# Reshaping a minibinder against a DUF3592 domain-containing protein

The target was a DUF3592 domain-containing protein from the Bacteroidota/Chlorobiota group.

Target sequence, possibly a single domain: MIVKKVARWAWLIPAILVALSAHQAYTAIQLQKTMDEGISTWAEVTRYDRSDRKDVTHVELDLIVHLPDGTEFERKNLTLPYSIGHRVQADTLQVKVLQGAAQEVVIEQISSTHVRIAWSNFVMSFIGFLMAFGLVFGWNRMLKRSESA

Starting binder sequence: PYITHIIDLIATAIITIKLREELREVERELEEGNEEAKERKEKIIEELSIAIITLLIHIIITVIVFLKNQHHQ

A model of the two together, with the target as the first chain:
């Protein structure tokens, strides 16, 4: 009976994996939305920070974004994947801005690669979900059939 | 690294398939009135469950490693 309870609780694994995959797809879609609907402008880089940890590398930026109406706003702790973050070390960057969006500021120079990375993360985590779902479903079905016999 | 992990995943999957077939054989023997098959059935179910847990752990590790290598967002 302990095995049966463990198999029922194992549904958390595909549930977490599908939530993770949905997050990656949401990130990719929001990046594309800002690129499609956003206003092209320039931003000044006030901070460029690279993590030097051996097992984790990422880039954080602080930007001051200049809107065409003459207003400014600050975007702090913009996190980029390492594979593209080192390519945007500059004093000014061309950006797309969509205020109120989940991805308010997207760096134009790297946007296609950033979107591609997010979609690849979605694909990998979704495949993981499908495999885990099939295993947990088959496991619970097997246990149910074996007990009725 | 990845090669050893994949080999372990494939080997565990093969073991799972073999155990599932053996379970079907034992269930057939129970339907034919072989009372001794009950103990073998329970042992096979335990081994199969361990194999499935191992597969789930490998899937989680593979996804986590992939996401770490791609970094955030």
């Amino acid at each position: 009976m302990i095995v049966k309870k463990v198999a029922r609780w194992a549904w958390l694994i595909p549930a977490i994996l599908v939530a993770l995959s949905a997050h990656q797809a949401y990130t990719a879609i929001q990046l594309q939305k800002t690129m499609d609907e956003g206003i092209s402008t320039w931003a000044e880089v006030t901070r460029y920070d690279r993590s030097d940890r051996k097992d984790v590398t990422h880039v954080e930026l602080d930007l001051i974004v200049h809107l065409p109406d003459g207003t400014e706003f600050e975007r702090k702790n913009l996190t980029l994947p390492y594979s593209i973050g080192h390519r945007v070390q500059a004093d000014t960057l061309q950006v797309k801005v969509l205020q109120g969006a989940a991805q308010e500021v997207v760096i134009e120079q790297i946007s296609s690669t950033h979107v591609r990375i997010a979609w690849s993360n979605f694909v990998m985590s979704f495949i993981g979900f499908l495999m885990a779902f099939g295993l947990v479903f088959g496991w619970n079905r097997m246990l149910k059939r074996s007990e009725s016999a | 690294p990845y090669i050893t992990h994949i080999i372990d995943l494939i080997a565990t999957a093969i073991i799972t398939i073999k155990l599932r077939e053996e379970l079907r054989e034992v269930e057939r023997e129970l339907e034919e009135g072989n009372e001794e098959a009950k103990e073998r059935k329970e042992k096979i179910i335990e081994e199969l469950s361990i194999a499935i847990i191992t597969l789930l752990i490998h899937i989680i590790i593979t996804v986590i490693v992939f996401l770490k290598n791609q970094h955030h967002q």

All structures and changes in binding were computed predictions, and none was checked by experiment.

## The second helix and its C-terminal end

Round 1 made two swaps in the binder's second helix, Ile52→Val and Val63→Phe. Ile52 had rested against target Trp139, and Val63 against target Leu17 and Ser125. The pair underperformed the starting design in silico and was dropped. Both new residues kept those partners, but binder Ile59, Phe66 and Leu67 lost target Gly128, Ser120 and Leu20, respectively. The bulky phenylalanine may have nudged its neighbours away, though neither swap was tested alone.

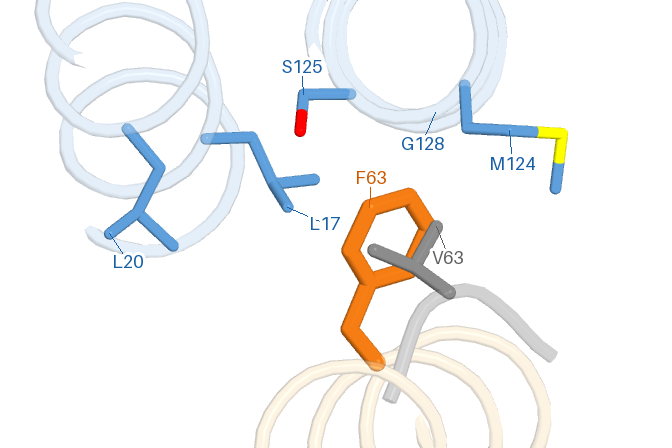
Binder Val63→Phe near target Leu17, Leu20 and Ser125, with the old side chain gray, the new one orange and target residues blue. These views use one predicted model apiece and draw its polar contacts as dashes; some don't hold up in repeat predictions, and the text doesn't count them.

Round 2 tried Gln70→Asn, shortening a binder side chain that lay against target Ile117. Predicted affinity increased, and this design became the current lead. Asn70 kept that contact, and its backbone hydrogen-bonded to target Asn121. In the binder's tail, His72 gained a hydrogen bond to target His114 and contact with target Ala118. The shorter amide probably let the helix end settle more favorably, outweighing lost contacts with target Leu20 and Pro81.

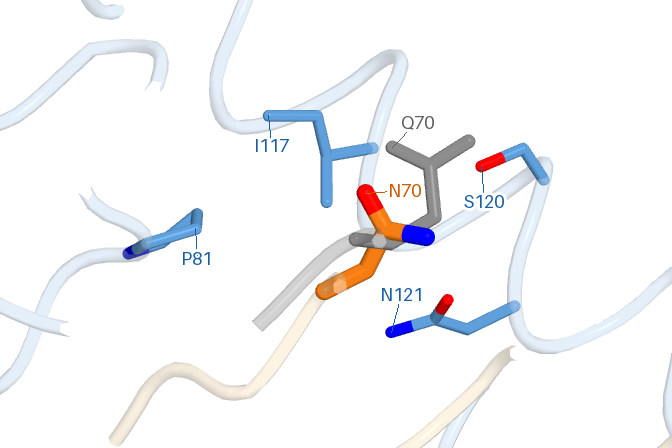
Binder Gln70→Asn beside target Ile117, Ser120 and Asn121.

Round 3 combined binder Leu55→Tyr, Lys68→Glu and Asn70→Leu. Leu55 had touched target Leu135, Lys68 had sat near the like charge of target Lys54, and Asn70 had engaged target Ile117 and Asn121. The set was predicted to be strongly deleterious. Tyr55 added target Met131, while Glu68 found no lasting partner despite its reversed charge. The Leu70 backbone bonded to target Ser83 instead, and the tail lost its bonds to target His114 and Thr79. A displaced helix end could account for much of the decline.

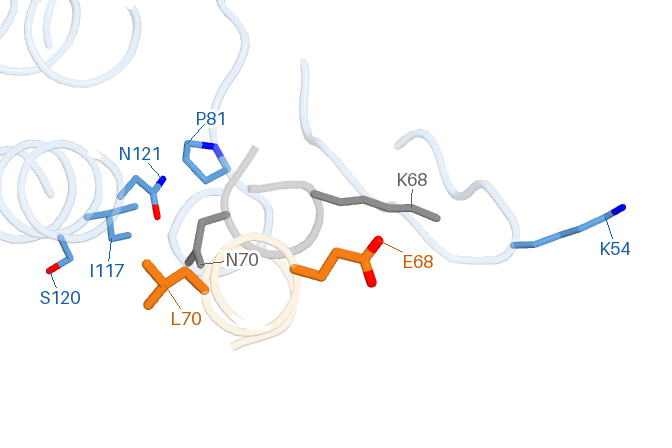
Binder Asn70→Leu and Lys68→Glu with target Lys54, Ile117 and Asn121.

In round 4, Leu67→Gln replaced a binder residue lying against target Gln24 and Asn121, and Lys68→Leu removed the charge near target Lys54. Predicted affinity decreased relative to the current lead. Gln67 hydrogen-bonded to both existing partners, and Leu68 grazed target Val56. Binder Asn70 traded its backbone bond for side-chain bonds to target Ser120 and Asn121, while binder His72 lost target His114 and Ala118. Polar groups must shed water to pair up, so the new bonds may have repaid too little to offset the loosened tail.

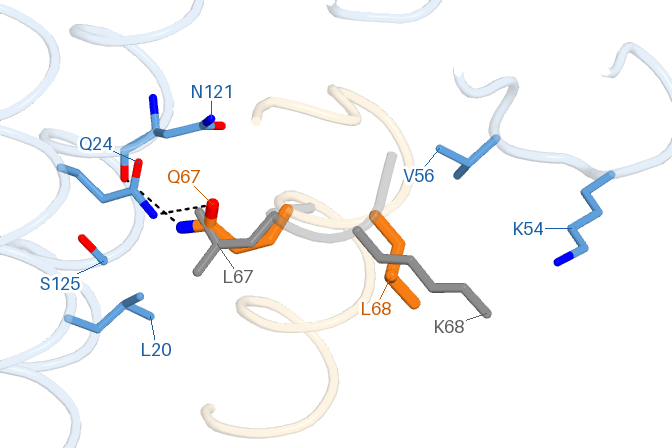
Binder Leu67→Gln and Lys68→Leu among target Gln24, Lys54, Val56 and Asn121.

## Around target Trp139 and Val56

Round 5 paired binder Ser49→Trp with Leu55→Tyr. Ser49 had hydrogen-bonded to target Trp139, and Leu55 had leaned on target Leu135. The design underperformed the current lead in silico by a wide margin. Trp49 reached target Val3 and Val6 and still touched target Trp139, but without the hydrogen bond, while Tyr55 kept its partner. Large rings may fit poorly between these helices. Tyr55 was also present in round 3, which made it a suspect without isolating it.

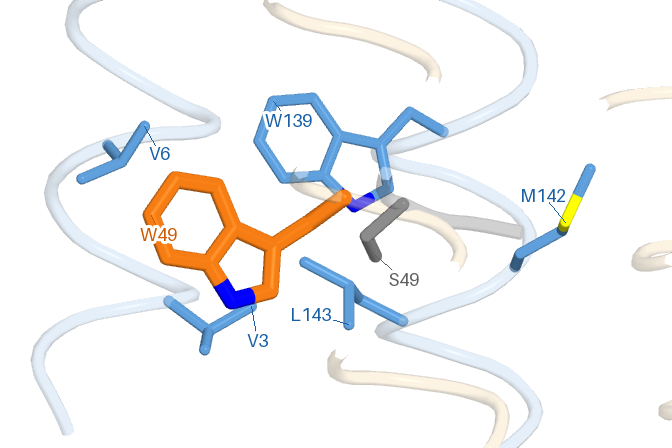
Binder Ser49→Trp with target Val3, Val6 and Trp139.

Round 6 tested binder Lys68→His alone, at the position near target Lys54. The swap was predicted to be neutral and was not kept. His68 settled against target Val56. Easing the charge repulsion apparently mattered little, perhaps because water already screened the flexible lysines.

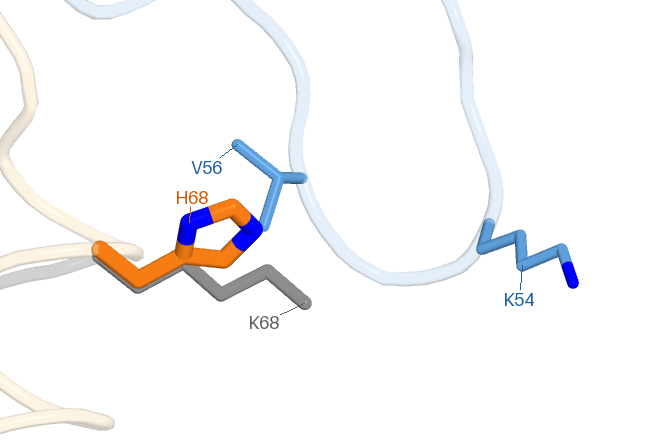
Binder Lys68→His beside target Lys54 and Val56.

## The first helix and the edges of the interface

Round 7 made Thr16→Ile and Glu21→Lys at binder positions with no stable target contact, along with Asn70→Gln at the residue engaging target Ile117 and Asn121. Predicted affinity decreased. Ile16 only brushed target Leu135, and Lys21 stayed unengaged. Gln70 touched target Asn121 without the backbone bond, and the tail lost its bonds to target His114 and Thr79. This was consistent with the preference for asparagine isolated in round 2.

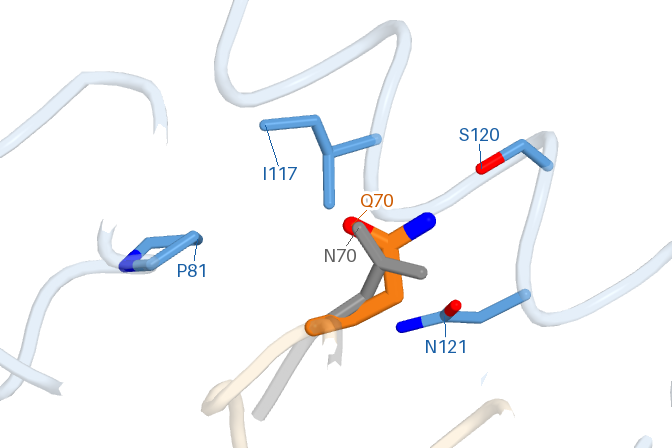
Binder Asn70→Gln near target Ile117, Ser120 and Asn121.

Round 8 introduced binder Leu9→Val and Lys41→Arg. Leu9 had lacked a regular partner, whereas Lys41 had touched target Ser146 and hydrogen-bonded to its backbone. The pair outperformed the current lead in silico, and both swaps were carried forward. Val9 lightly met target Met131, and Arg41 stayed against target Ser146 without the bond. Binder Ile60 gained target Ile16, and binder Leu67 regained target Leu20, so the benefit may have come indirectly, through snugger hydrophobic packing.

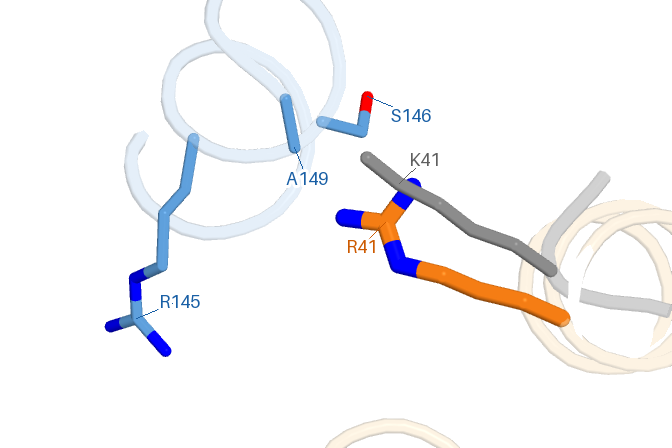
Binder Lys41→Arg with target Arg145, Ser146 and Ala149.

Round 9 coupled binder Val26→Ala, at a position without persistent target contact, with Lys68→His, where the lysine now skimmed target Val56. The combination was predicted to be deleterious. Neither new residue held on to the target. Binder Phe66 gained target Ser120, but binder Ile60 lost target Ile16, possibly undoing part of the previous gain.

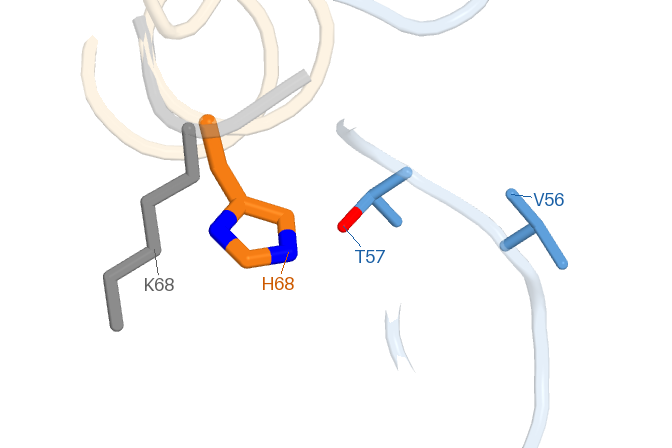
Binder Lys68→His near target Val56 and Thr57.

Round 10 made Lys68→His by itself, again replacing the binder lysine that skimmed target Val56. It underperformed the current lead in silico. His68 made only glancing contact with target Thr57, and binder Ile60 and Leu67 lost target Ile16 and Leu20. That lost packing seemed to outweigh a new bond from binder Arg41 to the backbone of target Ser146. Ala26 was therefore not needed to explain round 9.

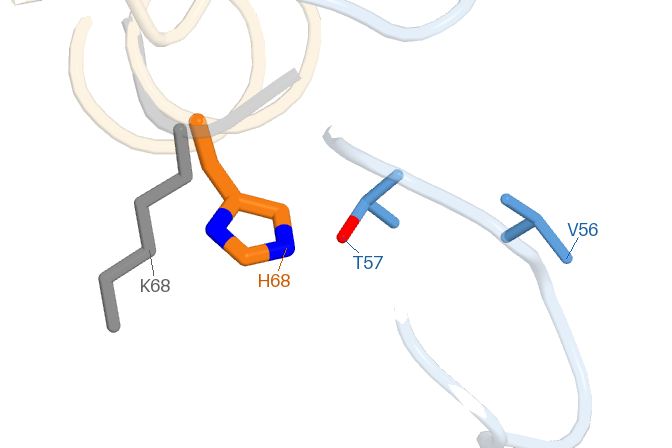
Binder Lys68→His shown with target Val56 and Thr57.

Round 11 grouped binder Tyr2→Leu, Glu21→Lys and Lys68→His. Of the old residues, only Lys68 had reached the target, faintly, at its Val56. Predicted affinity increased, and all three swaps entered the current lead. The His68 backbone hydrogen-bonded to target His58, which binder His71 now touched too. Leu2 and Lys21 had no settled partners. The target His58 contacts plausibly helped, but nothing in the contacts explained why they formed only in this combination.

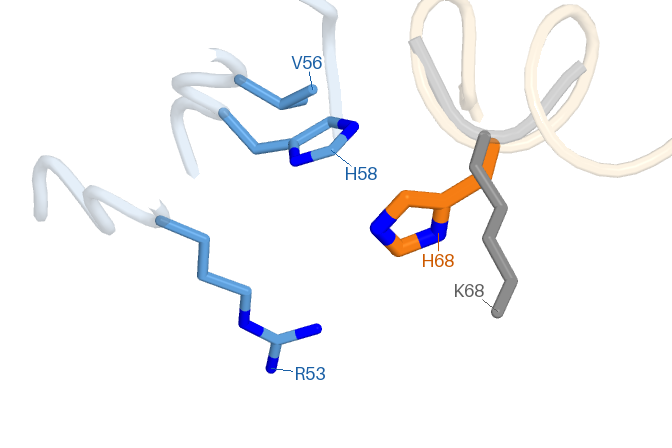
Binder Lys68→His among target Arg53, Val56 and His58.

Round 12 made the reversion Arg41→Lys at the binder residue resting on target Ser146. Predicted affinity was essentially unchanged, and arginine stayed. Lys41 touched the same serine more lightly. Either long, basic side chain seemed adequate, hinting that Val9 had mattered in round 8, although the background had since changed.

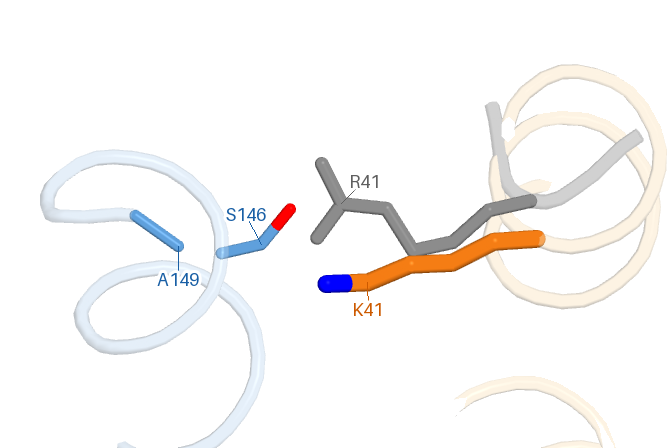
Binder Arg41→Lys beside target Ser146 and Ala149.

## The central helical face and the tail

Round 13 tried binder Thr62→Leu, where threonine had only just reached target Met124. This was predicted to be neutral and was not adopted. Leu62 met the methionine more fully, as suits a larger nonpolar side chain, but binder Ile60 lost target Leu17. The two effects may have cancelled.

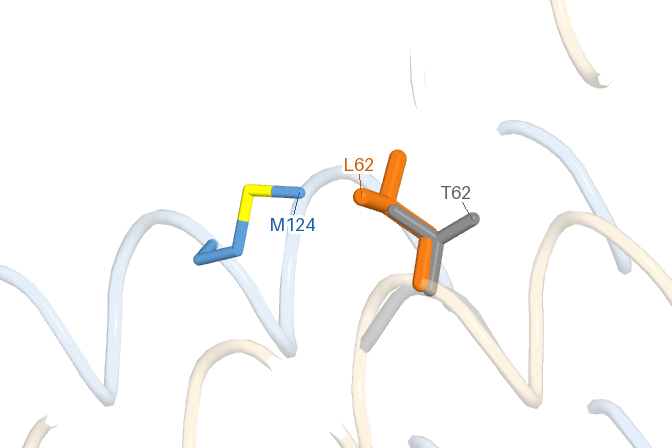
Binder Thr62→Leu next to target Met124.

Round 14 combined binder Ile60→Val, Asn69→Glu and Gln73→Phe. Ile60 had nestled among target Ile13, Ile16 and Leu17, and Asn69 had brushed target Val56, His58 and Pro81. The Gln73 backbone had bonded to target Arg75 and Thr79. The design underperformed the current lead in silico. Val60 retained only a faint touch on target Ile13, Glu69 disengaged, and Phe73 lay loosely by target His23 and Gln24. Binder His72 also lost its bond to target His114, suggesting that the tail had been pulled from its site.

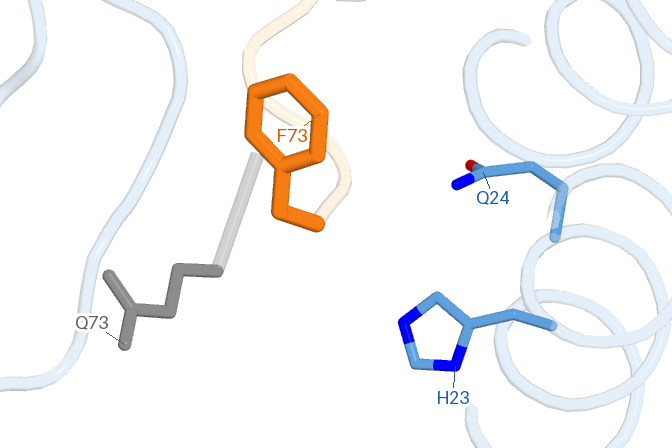
Binder Gln73→Phe near target His23 and Gln24, with the old binder laid onto the new pose.

Round 15 introduced two acidic residues into the binder, Ser49→Asp and His71→Asp. Ser49 had hydrogen-bonded to target Trp139, and His71 had lain against target His58. Predicted affinity decreased. Both aspartates preserved those interactions, and Asp49 added target Val3. However, binder Ile60 lost target Ile16 and Leu17, and binder Asn70 exchanged its backbone bond for side-chain bonds. Placing a charge in the nonpolar surroundings of position 49 may have been costly, but the two swaps were not separated.

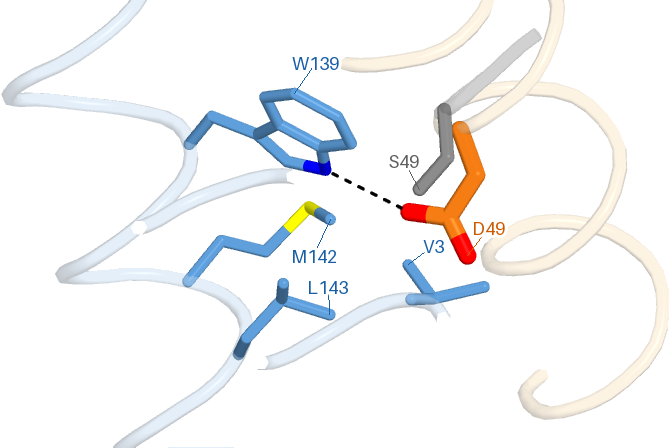
Binder Ser49→Asp among target Val3, Trp139, Met142 and Leu143.

Round 16 paired binder Ile60→Val with Asn69→Asp. Ile60 had contacted target Ile13, Ile16 and Leu17, while Asn69 had skirted target Val56, His58 and Pro81. The pair performed about as well as the current lead in silico and was not kept. Val60 merely grazed target Ile13, and Asp69 stayed loosely beside target His58 and Pro81. Thinner packing at position 60 thus appeared tolerable, pointing toward Phe73 or Glu69 in round 14 and cautioning against explaining other rounds by target Ile16 alone.

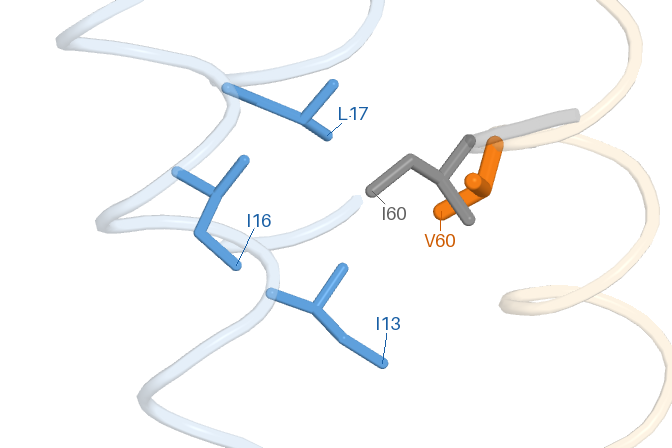
Binder Ile60→Val with target Ile13, Ile16 and Leu17.

## The whole interface

The best design came from round 11 and far outperformed the start in silico, with a confidently predicted interface. It carried Tyr2→Leu, Leu9→Val, Glu21→Lys, Lys41→Arg, Lys68→His and Gln70→Asn.

Final binder sequence: PLITHIIDVIATAIITIKLRKELREVERELEEGNEEAKERREKIIEELSIAIITLLIHIIITVIVFLHNNHHQ

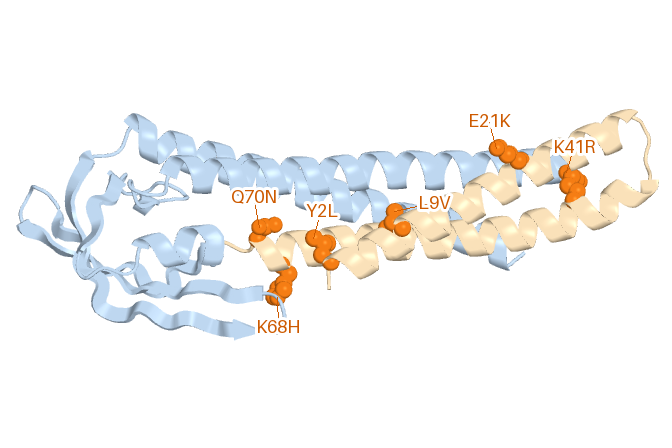
The final complex, with the target pale blue, the binder pale orange and side chains that differ from the start as orange spheres.

The predictions favored a long, largely aliphatic helical face. Binder Leu23 and Leu48 met target Met142, while binder Ile52, Ile53 and Leu56 gathered around target Trp139. Binder Leu55, Ile59, Ile60, Val63, Phe66 and Leu67 continued the stripe across target Leu135, Met131, Ile13, Leu17, Met124 and Leu20. At binder position 49, the preferred residue was a small, uncharged serine that could hydrogen-bond to target Trp139.

At the binder's C-terminal end, the clearest preference was asparagine at 70, the only swap predicted to help when made alone. The favored arrangement bonded its backbone to target Asn121, binder His72 to target His114, and the binder Gln73 backbone to target Arg75 and Thr79. The value of binder His68 depended on the surrounding sequence. Elsewhere, the binder tolerated lysine or arginine at 41, threonine or leucine at 62, and valine at 60 together with aspartate at 69.

The predictions disfavored designs with aromatic rings at binder positions 49, 55, 63 or 73, glutamine at 67, or aspartates at 49 and 71, although all of these were tested alongside other swaps. Every variant that lost the position 70 backbone bond to target Asn121, or the tail's bond to target His114, had lower predicted affinity, whatever new contacts it made.